# Tuning a minibinder against SixA

The target was the phosphohistidine phosphatase SixA from Halomonadaceae.

Target sequence: MKIYVMRHGEAASGTPDAHRPLDITGQQEVARIADWFVSVLGDRGHQLRVVASPYDRAQQSARIIGQALQVDDIMTLPIMTPDAPPATLIEWLTHNVDPREDDAPWLFVSHMPLVAELVGQLVDGSPNARLPMGTADVVELDAQVWAAGCATLVRHVTPANAAIA

Starting binder sequence: QLEEARRELERLFREYESFDPEVSGQLNAIIDFLRRLAAALRRGDPSAPRAARQFEAAYEAFRRRAPGSRRREFQRIDGAYRRVAALVRRR

The two are predicted to dock like this:
């Protein structure tokens, strides 16, 4: 079973932090990732379950991906904020993402440092493991159970390499 | 007996963790799934098959990554795991 973990696109400055929108570079980065999702998911793109942090930049990133895949329903998950503990999201994945129920893919749109810690711990299993992620980067993970050290890193896709990934 | 087999596996995991602290998160996840499975089996809970699949998948992920340099320690763990798995399948 596959999940995708994404860092939101580049964001404009501003206050309050939670309302900082994507800038034009961030929109373009996410559009390239959206094209990658269209290519890799094909006819299954509409089955993608999209989950995003409540912050505007994550919601906007998720919407761009969703529009490209004809996915209108975006779940907001409050435990995906930048400084949230990765253990909380791992526990959520353990209980809510079940490979047995169906094989529909999931996308989680969040922030540094959380995305790096989540991916690092799911793949490596060490409490201090992390995989640094640039804006709009997507990590494709495969696992039979969503727990520390149980995932395989399939690919790390960036806006720069998305056309050939 | 499942409870005795569970305790032996957990003991071996703690011993292995003392040699390799890097795997502590992975071993803790396996232990948590095993405890949930044991509780579900005691209650006759319909979640027991799901907990068993999670336990087995988490152990298999650990087994794939076990370093060859600790073959003896791993063989003891794998033996204890197989005893637990056999007792679970009888339920």
């Amino acid at each position: 079973m596959k999940i995708y973990v994404m860092r939101h696109g580049e964001a404009a400055s501003g206050t309050p932090d939670a309302h900082r929108p994507l800038d034009i570079t961030g929109q373009q980065e996410v559009a390239r990732i959206a094209d990658w999702f269209v290519s890799v998911l094909g006819d299954r793109g509409h089955q993608l379950r999209v989950v995003a942090s409540p912050y505007d930049r994550a919601q906007q990133s998720a919407r761009i991906i969703g529009q490209a895949l004809q996915v209108d329903d975006i779940m907001t998950l409050p435990i995906m904020t930048p400084d949230a503990p990765p253990a909380t999201l791992i526990e959520w994945l353990t209980h809510n993402v079940d490979p047995r129920e169906d094989d529909a893919p999931w996308l989680f749109v969040s922030h540094m440092p959380l995305v790096a810690e989540l991916v690092g711990q799911l793949v490596d299993g060490s409490p201090n493991a992390r995989l640094p992620m640039g804006t709009a980067d997507v990590v494709e993970l495969d696992a039979q159970v969503w727990a520390a050290g149980c995932a395989t890193l399939v690919r790390h896709v960036t806006p720069a390499n998305a056309a050939i990934a | 007996q499942l409870e005795e087999a569970r305790r032996e596996l957990e003991r071996l995991f703690r011993e292995y963790e003392s040699f390799d602290p890097e795997v502590s998160g992975q071993l803790n996840a396996i232990i948590d799934f095993l405890r949930r499975l044991a509780a579900a089996l005691r209650r006759g809970d319909p979640s027991a098959p799901r907990a068993a699949r999670q336990f087995e998948a988490a152990y298999e992920a650990f087994r794939r990554r076990a370093p060859g340099s600790r073959r003896r320690e791993f063989q003891r763990i794998d033996g204890a795991y197989r005893r637990v798995a056999a007792l679970v399948r009888r339920r």

All structures and outcomes here were computed rather than measured, with each effect judged by a score for the predicted interface.

## 1. p.Ala58Val

The p.Ala58Val mutant was inferior to the starting design by the score. Ala58, in the binder's third helix, had only grazed the target's Val145 and Cys150, and with valine the binder could not be placed reliably. A branched side chain may have been too bulky here, and the starting sequence remained the working design.

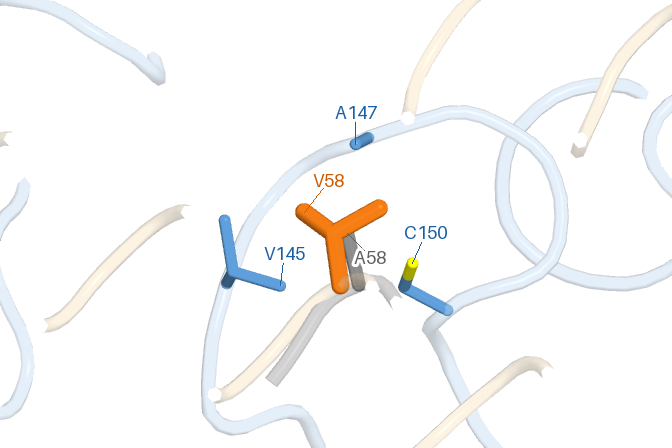
Binder swap p.Ala58Val near Val145, Ala147 and Cys150, with the old side chain gray, the new one orange and target residues blue. The close-ups each come from a single predicted structure, whose polar contacts are dashed; the text follows the consensus of the predictions, so the two can differ.

## 2. p.Gln26Asn + p.Arg65Tyr

With p.Gln26Asn + p.Arg65Tyr, the score was far inferior. Gln26 in the binder's second helix and Arg65 in its third had both hydrogen-bonded to the backbone of the target's Gly149, with Arg65 also reaching Val123. The mutant's pose was uncertain, perhaps because shorter asparagine or stiffer tyrosine could not reproduce those bonds.

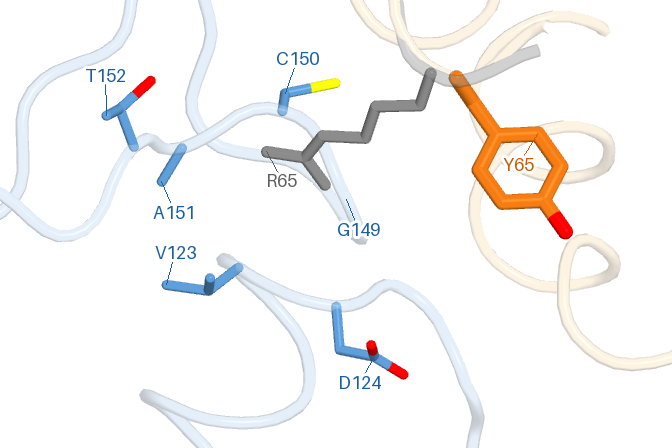
Binder swap p.Arg65Tyr, overlaid on the earlier pose, near target Val123, Asp124 and Gly149.

## 3. p.Phe33Ile + p.Arg36Glu

The second-helix pair p.Phe33Ile + p.Arg36Glu scored as far inferior. The binder's Phe33 had rested against target Thr94, Val145 and Ala147, while Arg36 had formed a salt bridge with Glu91 and a hydrogen bond with His95. No dependable pose emerged. Losing the ring or bringing a negative charge toward Glu91 could each explain that.

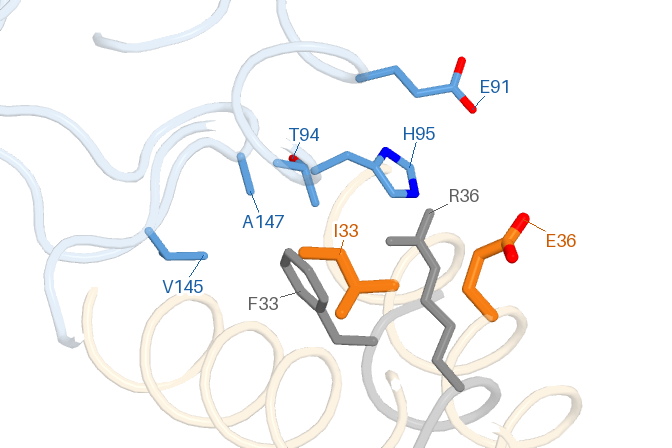
Binder swaps p.Phe33Ile + p.Arg36Glu beside target Glu91, Thr94, His95, Val145 and Ala147.

## 4. p.Glu22Lys + p.Leu27Ala

By the score, p.Glu22Lys + p.Leu27Ala was superior, and both second-helix swaps entered the working design. The binder's Glu22 had hydrogen-bonded to target Ser126 but sat near the like-charged Asp124. Lysine merely brushed Gly125 and Ser126, and position 27 made no lasting contact in either form. Relief of charge repulsion was a plausible reason, although neither swap was tested alone.

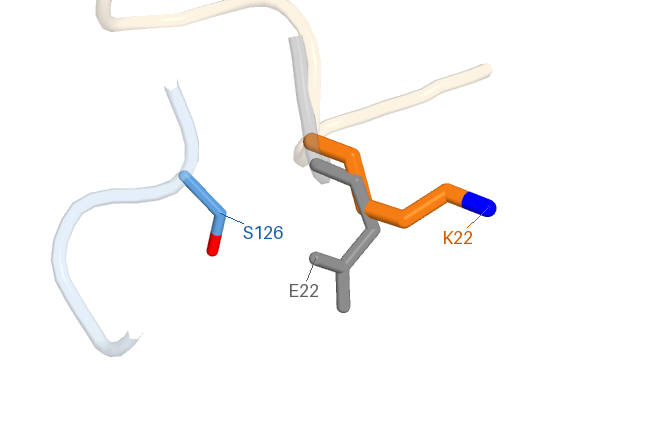
Binder swap p.Glu22Lys near target Ser126.

## 5. p.Ala58Ile + p.Arg65Phe

The mutant carrying p.Ala58Ile + p.Arg65Phe was far inferior to the working design and had no convincing pose. The binder's Arg65 had by now formed a salt bridge with target Asp124 and bonded to the backbones of Val123, Asp124 and Gly149. Phenylalanine could supply neither charge nor hydrogen bonds, and isoleucine may have crowded position 58.

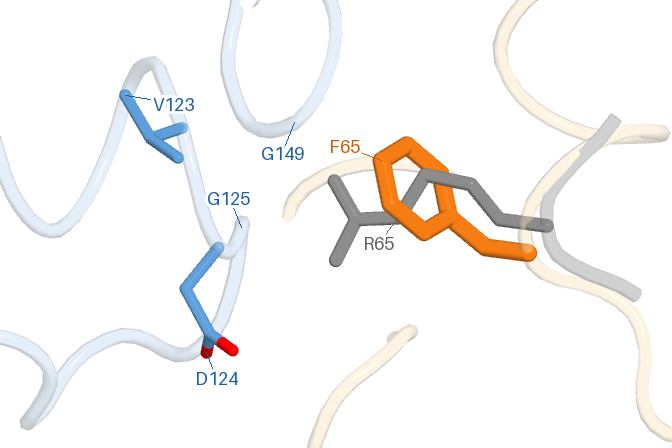
Binder swap p.Arg65Phe, overlaid on the earlier pose, near target Val123, Asp124 and Gly149.

## 6. p.Asp20Asn + p.Ala61Pro

An inferior score followed p.Asp20Asn + p.Ala61Pro. The binder's loop position 20 stayed clear of the target, and proline lay against target Cys150 as alanine had. However, binder Arg53 lost a salt bridge with target Asp98. Proline lacks the backbone hydrogen that helices rely on and may have distorted the third helix, though its effect was not isolated.

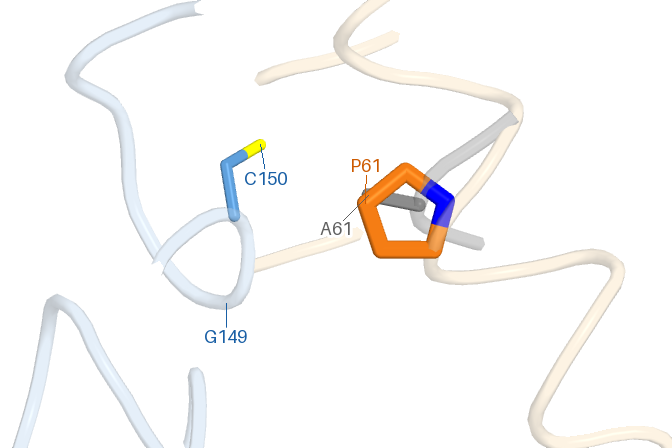
Binder swap p.Ala61Pro beside target Gly149 and Cys150.

## 7. p.Arg50Lys + p.Arg65Leu

The third-helix pair p.Arg50Lys + p.Arg65Leu came out inferior. The binder's Arg50 had bonded to the backbones of target Thr94 and His95 and formed a salt bridge with Asp98, whereas lysine only skimmed them. Leu65 gave up arginine's polar contacts, and binder Gln26 lost its bond to target Gly149. Arginine's ability to donate several hydrogen bonds at once may have mattered at either site.

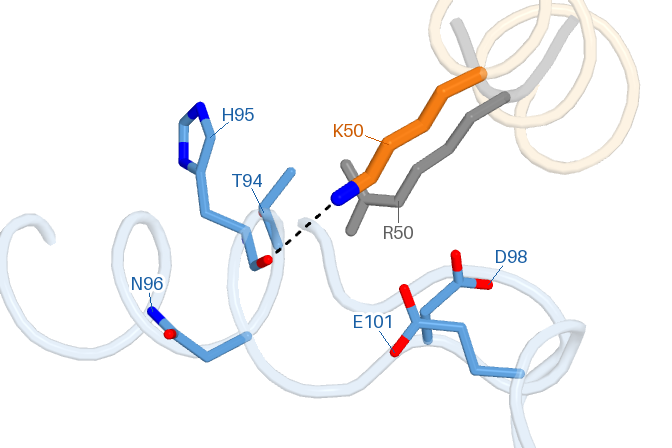
Binder swap p.Arg50Lys near target Thr94, His95 and Asp98.

## 8. p.Gln26Leu + p.Arg36Lys

The score rated p.Gln26Leu + p.Arg36Lys far inferior, and the binder's placement became doubtful. Leucine could not repeat Gln26's side-chain hydrogen bonding toward target Gly149. Lysine kept Arg36's charge but perhaps lacked the reach to engage target Glu91 and His95. The two effects could not be separated.

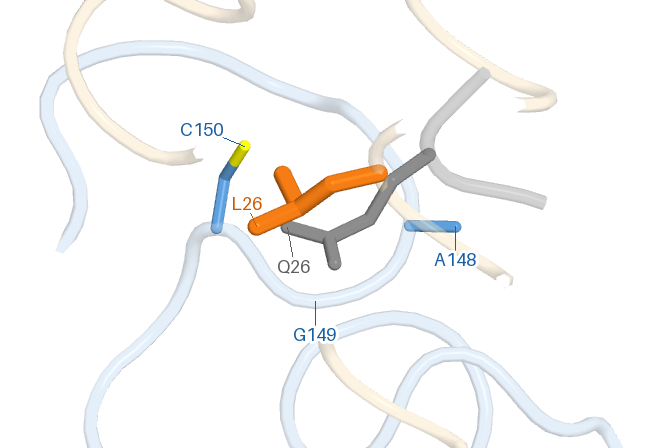
Binder swap p.Gln26Leu beside target Ala148, Gly149 and Cys150.

## 9. p.Arg50Tyr + p.Gln54Asp

Combining p.Arg50Tyr + p.Gln54Asp gave a far inferior mutant without a trustworthy pose. Gln54, in the binder's third helix, had bonded to the backbone of target Thr94 and leaned on Val145. The swaps removed the positive partner of target Asp98 at position 50 and added a negative charge nearby, probably a poor match for this acidic loop.

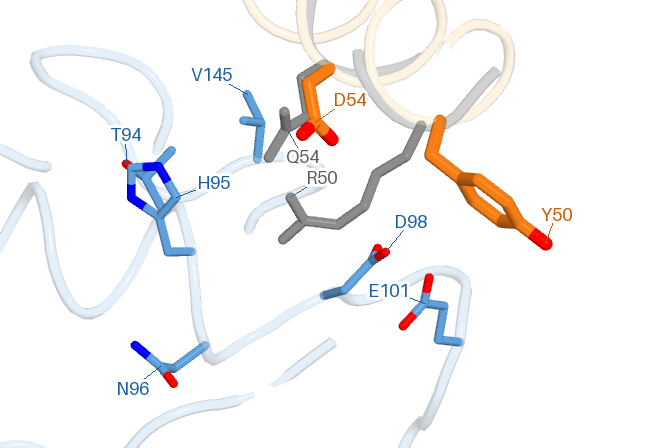
Binder swaps p.Arg50Tyr + p.Gln54Asp, overlaid on the earlier pose, near target Thr94, His95, Asp98 and Val145.

## 10. p.Gln26Glu + p.Ala29Phe

For p.Gln26Glu + p.Ala29Phe, the score was far inferior and the pose unresolved. Unlike the binder's Gln26, glutamate could not donate a side-chain hydrogen bond to target Gly149. Ala29, one turn along the second helix, had lightly touched target Ala147, where a ring may not have fitted.

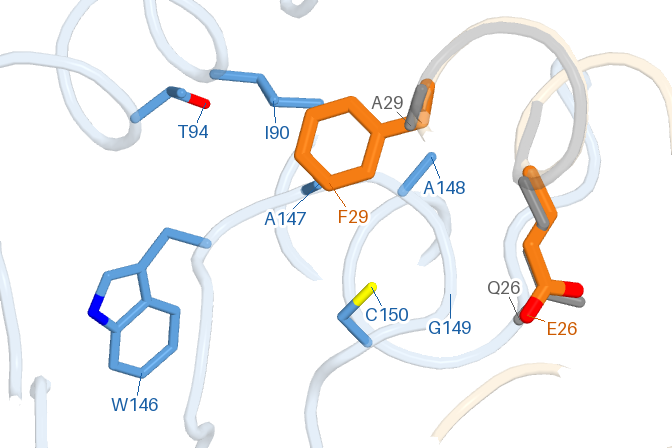
Binder swaps p.Gln26Glu + p.Ala29Phe, overlaid on the earlier pose, near target Trp146, Ala147 and Gly149.

## 11. p.Gln26Met

On its own, p.Gln26Met was superior by the score and joined the working design. Methionine still lay against target Gly149 but dropped glutamine's hydrogen bond, so that bond was evidently dispensable. Binder Lys22 gained backbone bonds to target Val123 and Asp124, while Arg65 lost its bonds to those backbones and Arg36 its bond to His95. A long, flexible, nonpolar side chain may have settled better over the glycine.

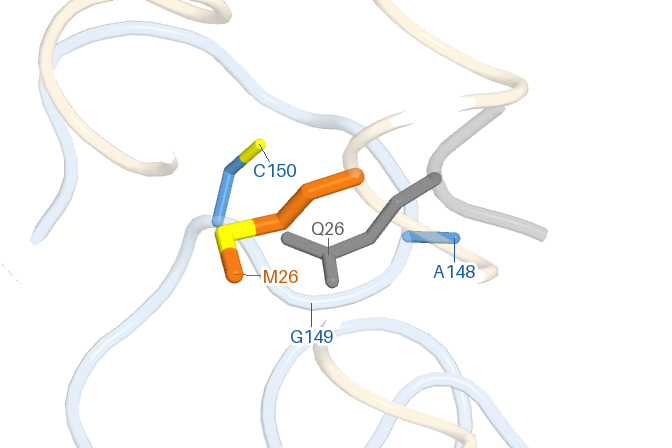
Binder swap p.Gln26Met beside target Ala148, Gly149 and Cys150.

## 12. p.Met26Val + p.Ala57Tyr

The p.Met26Val + p.Ala57Tyr mutant proved far inferior. Binder position 26 still met target Gly149, and position 57, in the third helix, still met Gln144 and Val145. However, binder Lys22 lost its hold on target Val123 and Asp124, while Arg65 regained bonds to Val123 and Gly149. The changed side-chain sizes may have shifted the binder, but these contacts did not fully explain so large a drop.

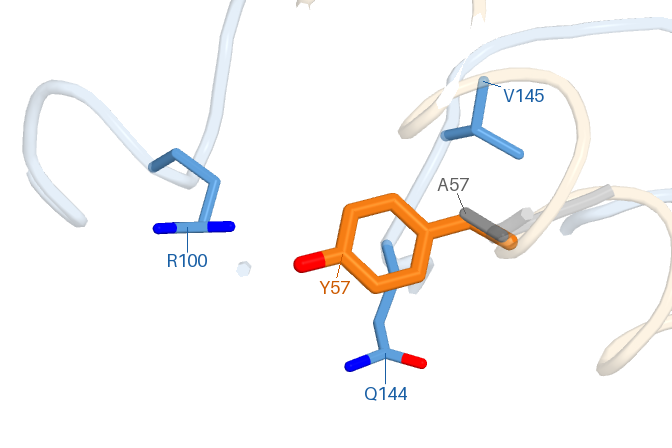
Binder swap p.Ala57Tyr near target Arg100, Gln144 and Val145.

## 13. p.Ala51Tyr + p.Gln54Tyr

Together, p.Ala51Tyr + p.Gln54Tyr gave a superior score, and both were carried forward. The binder's Tyr54 kept glutamine's bond to the backbone of target Thr94 and its contact with Val145, and also pressed against Thr94 and Asp98. Tyr51 grazed target His95, which alanine had not reached, while binder Arg50 eased away from Asp98. Broader aromatic coverage probably helped, though neither tyrosine could be credited alone.

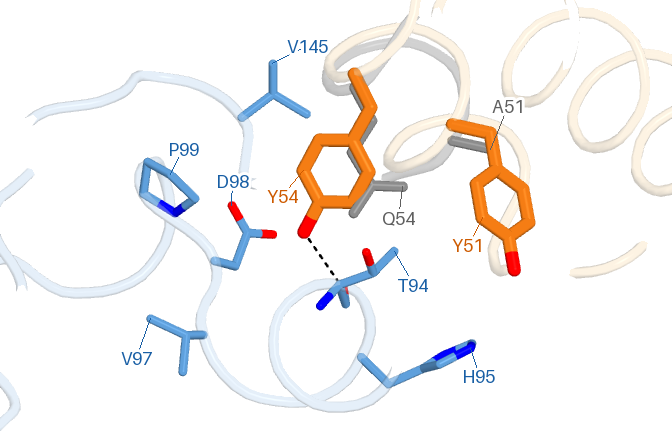
Binder swaps p.Ala51Tyr + p.Gln54Tyr near target Thr94, His95, Asp98 and Val145.

## 14. p.Asp20Asn + p.Ala66Tyr

The score was essentially unchanged by p.Asp20Asn + p.Ala66Tyr, and neither swap was kept. Both binder loop positions stayed off the target. Backbone bonds to target Val123 and Asp124 passed from binder Lys22 to Arg65, possibly an even trade.

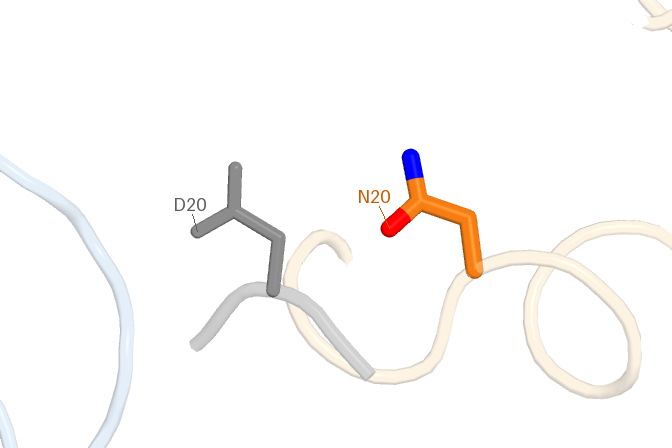
Binder swap p.Asp20Asn, with the old binder overlaid on the new pose and no target residue close enough to draw.

## 15. p.Gln1Met + p.Asp20Asn

With p.Gln1Met + p.Asp20Asn, the mutant was far inferior by the score and could not be placed with confidence. Neither binder loop residue had been in steady contact with the target, so the contacts offered no explanation.

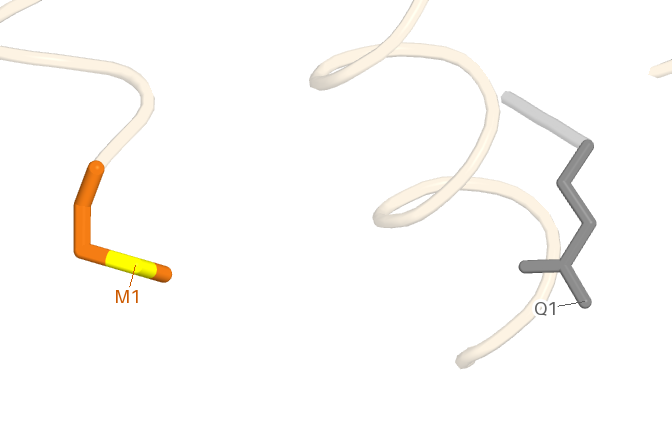
Binder swap p.Gln1Met, overlaid on the earlier pose, with no target residue close enough to draw.

## 16. p.Arg36Asn + p.Tyr54Asn

The pair p.Arg36Asn + p.Tyr54Asn scored as far inferior. The binder's Asn36 lost the salt bridge with target Glu91, and Asn54 touched only Val145, giving up Thr94 and Asp98. Binder Lys22 also lost a bond to target Gly149. Asparagine was probably too short to replace either residue.

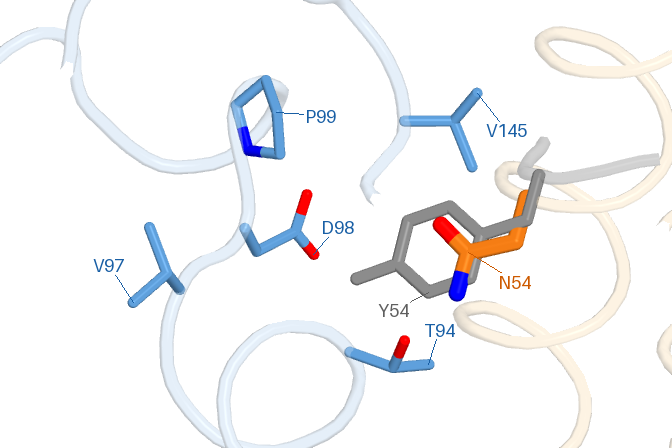
Binder swap p.Tyr54Asn near target Thr94, Asp98 and Val145.

## What the predictions favored

The best design was mutant 13, carrying p.Glu22Lys + p.Gln26Met + p.Leu27Ala + p.Ala51Tyr + p.Gln54Tyr. It was far superior to the start by the score, and its interface was predicted with confidence.

Final binder sequence: QLEEARRELERLFREYESFDPKVSGMANAIIDFLRRLAAALRRGDPSAPRYARYFEAAYEAFRRRAPGSRRREFQRIDGAYRRVAALVRRR

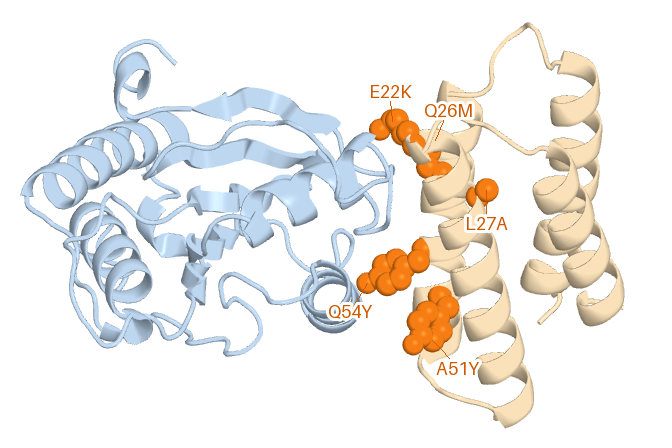
The final complex, with the target pale blue, the binder pale orange and side chains that differ from the start as orange spheres.

The predictions favored positive binder side chains facing the target's acids: Lys22 by Asp124, Arg36 at Glu91 and Arg53 at Asp98. They favored flexible, nonpolar Met26 over target Gly149, and aromatic Phe33 and Tyr54 across target Thr94 and Val145, with the tyrosine also bonding to Thr94's backbone. Small alanines at binder positions 57 and 61 fitted against target Gln144, Val145 and Cys150.

Most warnings came from paired swaps and were therefore tentative. The predictions disfavored acidic binder residues near the target's acids, shorter side chains at 36 and 54, added bulk at 29, 57 and 58, and proline at 61. Replacing binder Arg50 or Arg65 also consistently accompanied inferior scores, even though neither was among the final design's main contacts.